# Fitting a minibinder to a DUF4142 protein

How does a small protein hold on to a surface that mixes oily side chains with charges and amides? Covering nonpolar atoms can pay, but any polar group buried alongside them loses its water and needs a new partner. That is the problem posed by this helical site on a DUF4142 domain-containing protein from Arundinibacter roseus. Every structure here is a model, and every effect on binding is a prediction, not a measurement.

The target sequence: MKHVKIFFISLLTLLLFNSCQEKQIDELVLLDSDRAFAVAAAEGWQLETQMSQLAQSNGITPQVRAYGKQLVSDYSQKRQGLRELAKAKNISLPTNLGSLSQQKYDSLTRIHGSAFDIALANAMARSHQRMYVLFERQSLDGTDTEIKSWAAEQLPALNKRLELVKSLQSAE

The starting binder, 68 residues long: MSEEEEDERMKRHARRVLRELKEDRGPLSPEERERLLSTAEGGIFLYQDNPEIVELLREVIREVRARR

Here is the predicted structure of the unmutated complex.
């Protein structure tokens, strides 16, 4: 009876099994949602860090280079905070970019001159917008209270990044 | 800035590059040639969802390759 009753099948427990199975499914979905957020955040900030480093080395204007320098500095601590949170929650984070992010980065490395500054600012703006939406959704719809609160805490800084990149896009 | 506005900035830049190439048809250094081709290839992937940008960048490649 141990494995059958522990794993959810009898006549009275059929109703409880359905409820317990729904809770287990909800917990699995909730864990997957929290994990998916952390993985997406880690990959997004990894990509933005790499683009910021590229902005420092390849930016044509001082404004693009300074923007890159500032973001590299800012993201060091943010990424460490995410790593600590993920470790506490037993969530594995990627150490490499996904295929699409890697292709976007590689394409940026091929771009030179004023086209680089335009493409970099556009790519950063799109990435910052996706990150803001990602964190906003987690802060509202997240399951784990600590991850939810942590995501909410990042929103002011993410909004400032959106404003900074808009000024960079206007500086043509 | 919306994606449409972002694309318009790149489109204007690509048009400017293409216009300058067509107006000054002198030889390109090997370095200039490589930079233009590399930039156009990178841009085609990055803006692949915008057919107008892709076509402008393909025209840049054609102009560069027509030079000797």
């Amino acid at each position: 009876m141990k494995h059958v009753k522990i794993f959810f099948i009898s006549l009275l427990t059929l109703l409880l099994f359905n409820s317990c199975q729904e809770k287990q499914i909800d917990e699995l979905v909730l864990l997957d949602s929290d994990r998916a957020f952390a993985v997406a955040a880690a990959e997004g900030w990894q990509l933005e860090t790499q683009m910021s480093q590229l902005a420092q080395s390849n930016g044509i204007t001082p404004q693009v280079r300074a923007y890159g320098k500032q973001l590299v500095s800012d993201y060091s601590q943010k990424r460490q905070g995410l790593r600590e949170l993920a470790k506490a929650k037993n969530i594995s984070l990627p150490t490499n970019l996904g295929s699409l992010s890697q292709q976007k980065y590689d394409s940026l490395t091929r771009i030179h001159g004023s086209a680089f500054d335009i493409a970099l600012a556009n790519a950063m703006a799109r990435s910052h917008q996706r990150m803001y939406v990602l964190f906003e959704r987690q802060s509202l719809d997240g399951t784990d209270t600590e991850i939810k609160s942590w995501a909410a805490e990042q929103l002011p800084a993410l909004n400032k990044r959106l404003e900074l990149v808009k000024s960079l896009q206007s500086a043509e | 800035m919306s994606e449409e506005e972002e694309d318009e900035r790149m489109k204007r830049h690509a048009r400017r590059v293409l216009r300058e190439l067509k107006e000054d048809r002198g030889p390109l250094s090997p370095e200039e040639r490589e930079r233009l081709l590399s930039t156009a290839e990178g841009g085609i992937f990055l803006y692949q969802d915008n057919p107008e940008i892709v076509e402008l960048l393909r025209e840049v490649i054609r102009e560069v390759r027509a030079r000797r």

Binder helix 1 lies along target residues S114 to R126 and reaches Q169 and E172. Binder helix 2 runs past target Q103 to H112. Mutations always refer to the binder, and each design is built on the running best and compared with it.

## Helix 2 and the N-terminus

What does S38Y/T39L do in helix 2? Predicted binding is much weaker. Binder S38 and T39 had hydrogen bonded to the target backbone at R110 and H112, with T39 also touching I111, and the variant cannot be placed reliably. Larger side chains may prevent that close approach, though either mutation could be responsible.

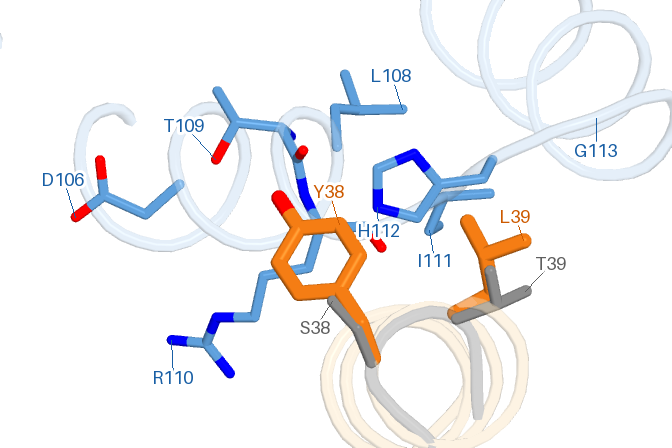
S38Y/T39L overlaid on the earlier pose near target R110, I111 and H112, with old side chains gray, new ones orange and target residues blue. Here and below, any dashes link polar atoms that lie close in one sampled model; the text goes by what most predictions agree on, which may be fewer bonds.

And M1I, at the very start of the chain? Predicted binding is essentially unchanged. Isoleucine rests against target Q169 as methionine did, suggesting a contact indifferent to which nonpolar group supplies it. The starting design remains the running best.

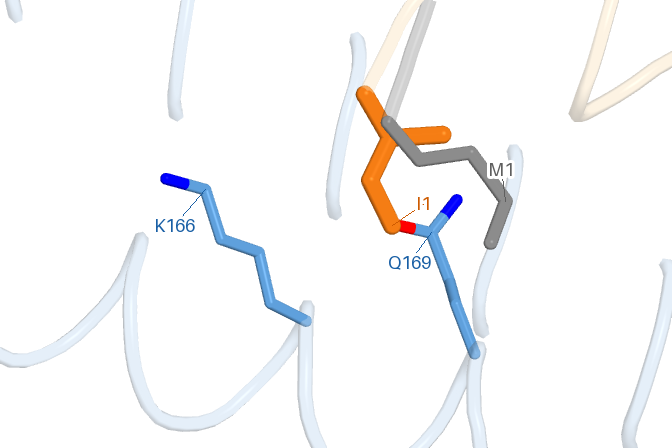
M1I beside target K166 and Q169.

Back in helix 2, how does E41W/F45Q fare? This design is less likely to bind, by the model. Binder E41 only grazed target R110, whereas F45 lay across Q103, K104 and S107. The new pose is uncertain. Losing an aromatic ring that covers the carbon portions of those side chains is a plausible cost, but the tryptophan may contribute too.

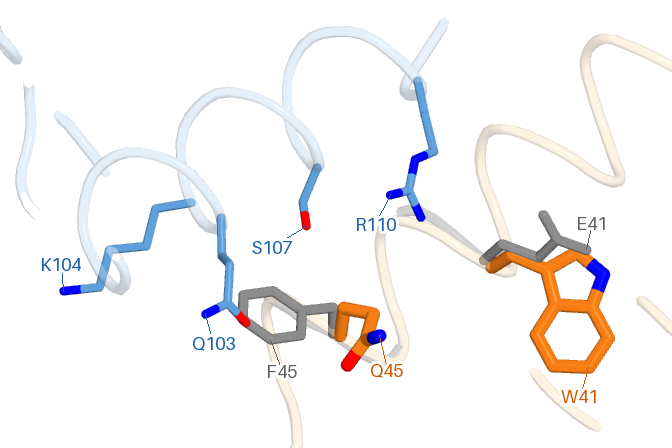
E41W/F45Q overlaid on the earlier pose, with target Q103, K104, S107 and R110.

## Along helix 1

What follows from D7Q/R68P, in helix 1 and at the C-terminus? The pair is predicted to stabilize the complex, and it becomes the running best. Binder D7 gives up a salt bridge with target R126, Q7 makes no lasting contact, and position 68 stays off the target throughout. These contacts do not explain the gain, but the bridge appears dispensable, perhaps because binder E3 also pairs with R126.

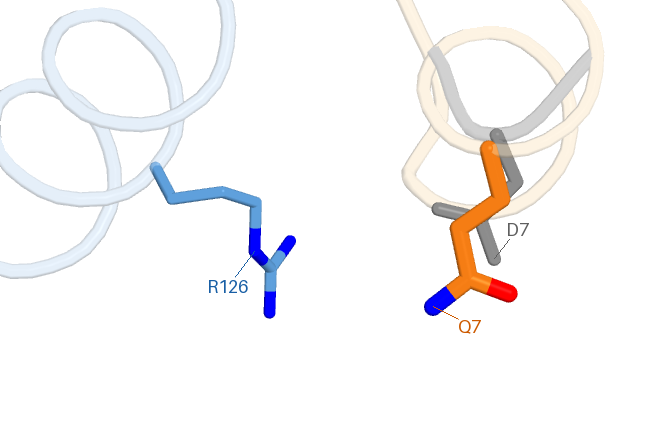
D7Q near target R126.

One position earlier, what about E6I? It is expected to hurt badly. Binder E6 lay against target N122 and R126 and hydrogen bonded to Q169 and, through backbone, to N122. With isoleucine, no dependable pose emerges. A branched hydrocarbon probably suits these polar neighbours poorly, since it covers them without offering a side-chain hydrogen bond.

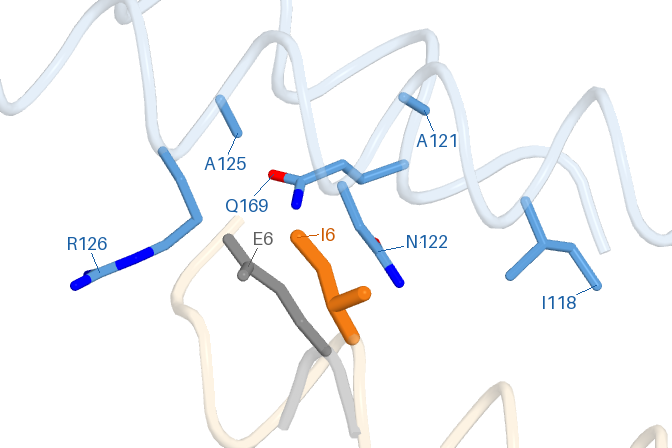
E6I overlaid on the earlier pose, among target N122, R126 and Q169.

What happens a turn further along, with R9Y? Predicted binding becomes far weaker. Binder R9 touched target I118, formed a salt bridge with E172 and hydrogen bonded to the backbone of Q169 and A171. The tyrosine variant has no trustworthy placement. A rigid, neutral ring presumably cannot replace a flexible chain that delivers positive charge to the target's acidic end.

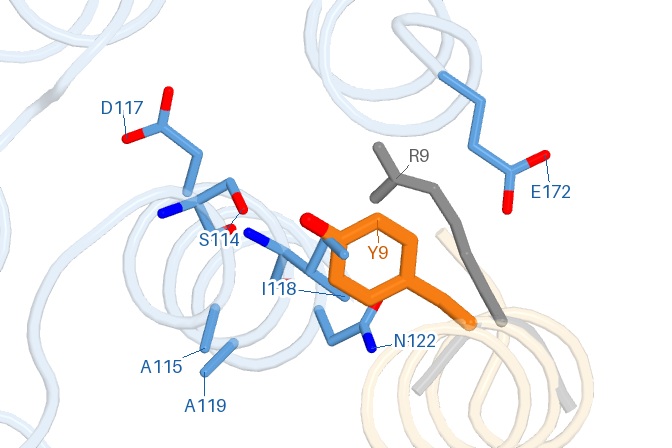
R9Y overlaid on the earlier pose, near target I118 and E172.

How about M10R/R35M, one mutation in each helix? The design is much less likely to bind, by the model, and its position on the target is unclear. Binder M10 had covered target I118 and A119, while R35 leaned on H112. Putting a charge against that nonpolar patch looks costly, although its effect cannot be separated from the loss of R35.

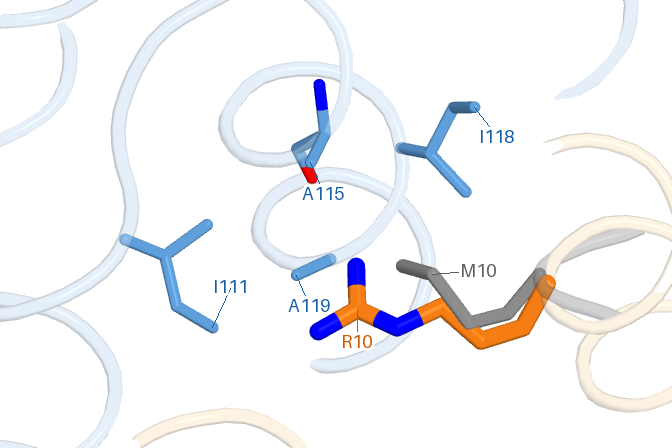
M10R overlaid on the earlier pose, facing target A115, I118 and A119.

What does R9K/Y47F bring? Predicted binding is stronger, and both mutations join the running best. Binder K9 keeps contact with target I118 and E172 and the hydrogen bond to the Q169 backbone, but loses the salt bridge and the bond to A171. Binder F47 trades tyrosine's hydrogen bond with N122 for close contact with A119 and N122.

Elsewhere, binder D49 gains a salt bridge with target R126 and E6 meets A121, while M1 leaves Q169, M10 leaves A119 and H13 leaves S114. Removing the hydroxyl may let the ring settle against a nonpolar spot, but neither mutation can be credited alone.

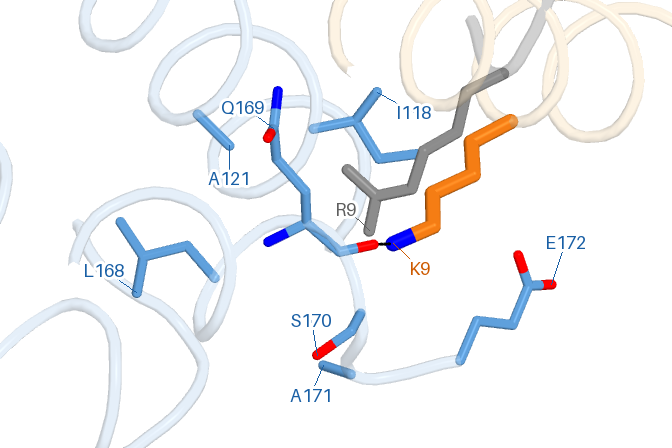
R9K with target I118, Q169, A171 and E172.

## The ends of helix 2 and the shared face

What comes of R35E/D49P? It is predicted to destabilize the complex severely. Binder E35 still touches target H112, but P49, in the loop after helix 2, loses aspartate's salt bridge with R126. That loss, proline's constraint on the backbone and the charge reversal at 35 are all possible causes.

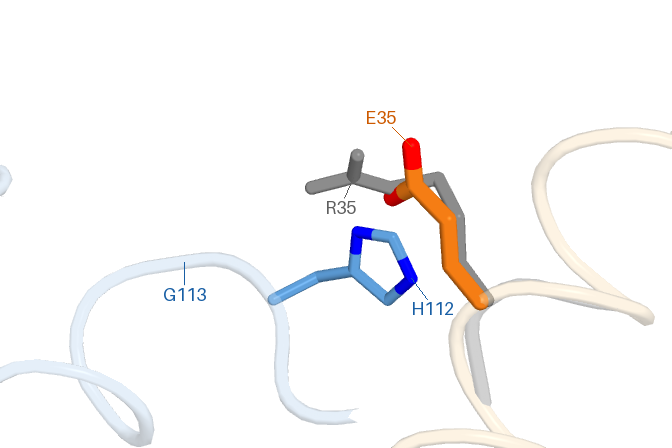
R35E beside target H112 and G113.

And if the mutations are M10F/L46K? These are expected to hurt greatly. Binder M10 had rested on target I118, and L46 against K104, S107 and L108. The model now finds no convincing arrangement. Lysine would bring a charge to a leucine contact and near another lysine, while phenylalanine may fit less readily than flexible methionine; either could account for the result.

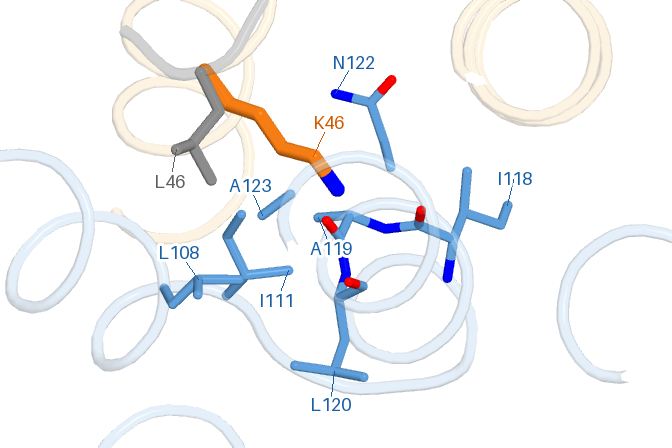
L46K overlaid on the earlier pose, near target L108, I111 and A119.

Returning to helix 1, what does E6S do? It is expected to help, and this design becomes the running best. By this stage binder E6 touched target A121, N122 and Q169 without hydrogen bonding to them. Serine gives up A121, stays against N122 and hydrogen bonds to Q169, while binder E5 comes to rest on S170. Together with the earlier isoleucine result, this suggests that the position favors a polar group, with a compact hydroxyl fitting better than a long carboxylate.

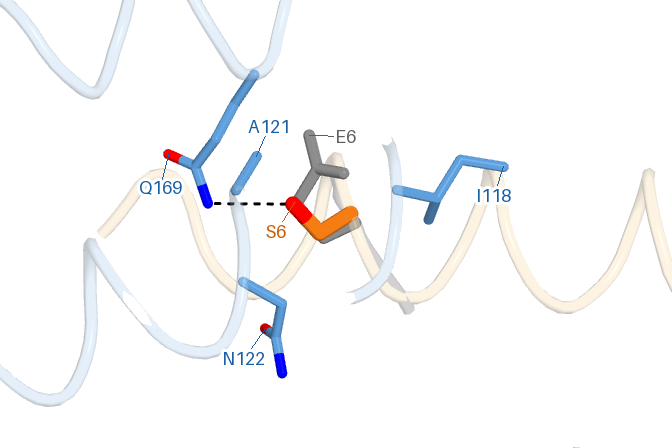
E6S among target I118, A121, N122 and Q169.

## Around the rim

What is the effect of E41R in helix 2? Predicted binding is far weaker. Binder E41 had no persistent contact with the target, yet the arginine variant cannot be positioned with confidence, so direct contacts offer no explanation. The charge reversal might disturb the binder's own fold or its approach to a lysine- and arginine-bearing surface.

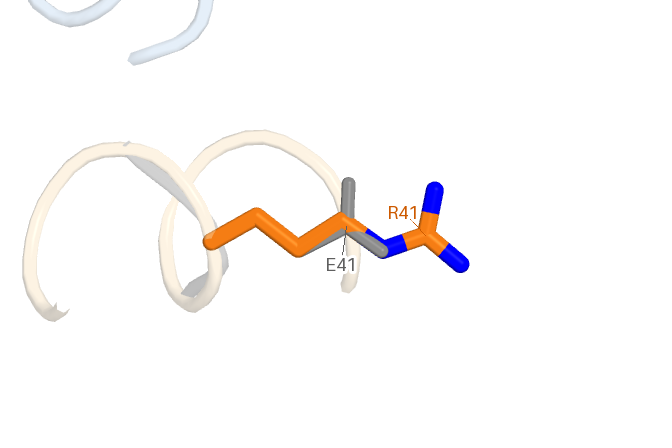
E41R overlaid on the earlier pose, with no target residue close enough to draw.

What about shortening an amide with Q7N? Predicted binding stays about level, and Q7 is kept. Binder Q7 only brushed target R126, and asparagine makes no stable contact. Binder E3 also loses its close packing against R126. Amide length here seems to matter little.

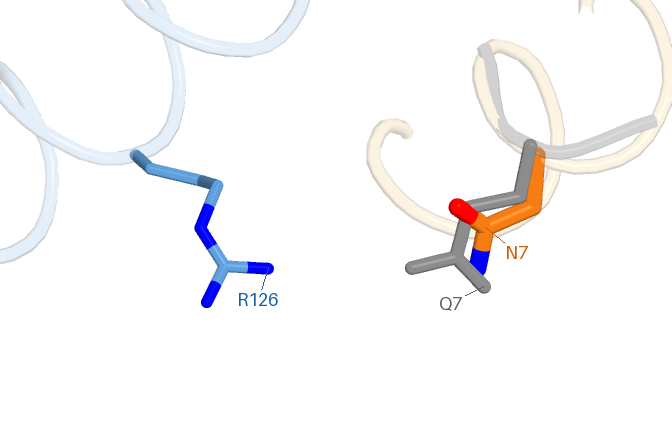
Q7N near target R126.

And G26S, in the loop before helix 2? It is expected neither to help nor to hurt, so glycine stays. Neither residue engages the target, and the loop apparently accommodates a small side chain.

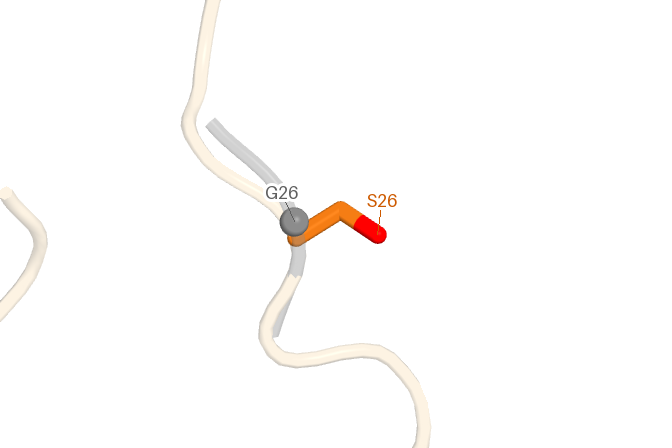
G26S, with no target residue near enough to show.

Where does E5V/R35A lead? The model makes this design far less likely to bind. Binder E5 had touched target S170 and R35 had touched H112, and the resulting pose is unreliable. Both mutations replace long, charged side chains with short nonpolar ones that may not reach those partners. Valine also tends to favor helices less than glutamate does.

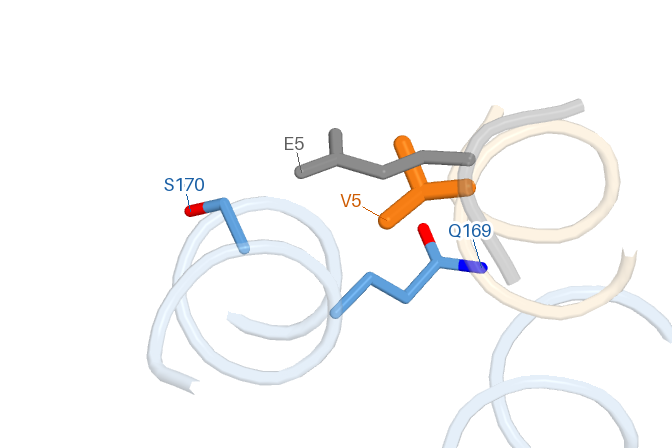
E5V overlaid on the earlier pose, beside target Q169 and S170.

How does R35M/L46M compare? The pair is predicted to destabilize the complex greatly, and its binding geometry is in doubt. At stake are binder R35's contact with target H112 and L46's with K104, S107 and L108. Methionine keeps position 46 nonpolar, so leucine's shape may matter, or the cost may lie in losing arginine. Every design that replaces R35 fares much worse, but each also carries another mutation.

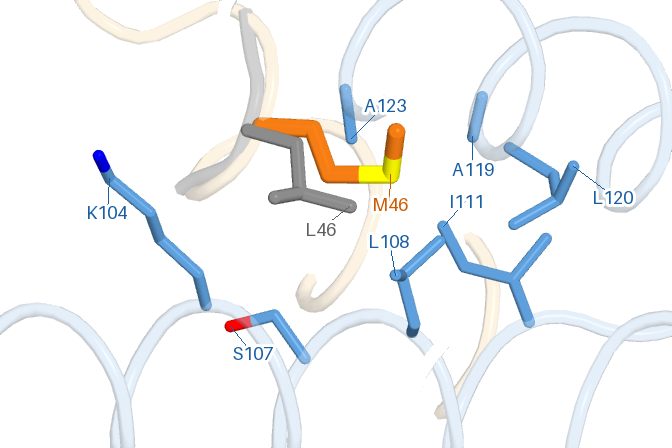
L46M overlaid on the earlier pose, with target K104, S107, L108 and I111.

## The whole interface

The best design overall carries E6S/D7Q/R9K/Y47F/R68P. Its predicted binding is much stronger than that of the start, and its interface is modelled with confidence.

Its sequence: MSEEESQEKMKRHARRVLRELKEDRGPLSPEERERLLSTAEGGIFLFQDNPEIVELLREVIREVRARP

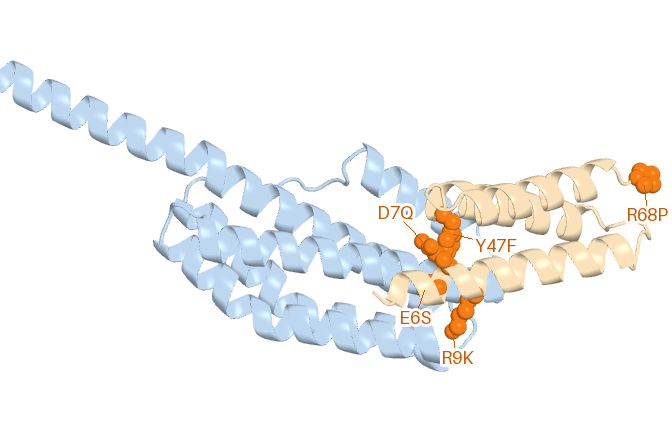
The final complex, with the target pale blue, the binder pale orange and side chains that differ from the start as orange spheres.

So what does this target want? The predictions favor a nonpolar centre, with binder M10 against target A115 and I118, F45 across Q103, K104 and S107, L46 against L108, and F47 against A119 and N122. Around it they favor polar partners: serine at binder position 6 for target Q169, a flexible cation at 9 near E172, and small S38 and T39 for the backbone of R110 and H112. Binder E3 and D49 supply acids for target R126, while R35 meets H112 and E5 meets S170. Much of this rests on paired mutations or modelled contacts alone.

The clearest predicted penalties come from isoleucine at binder position 6, tyrosine at 9 and arginine at 41. The paired designs also caution against charges at 10 or 46, bulk at 38 and 39, proline at 49, and giving up R35 or F45. Positions 1, 7 and 26 appear to tolerate conservative changes.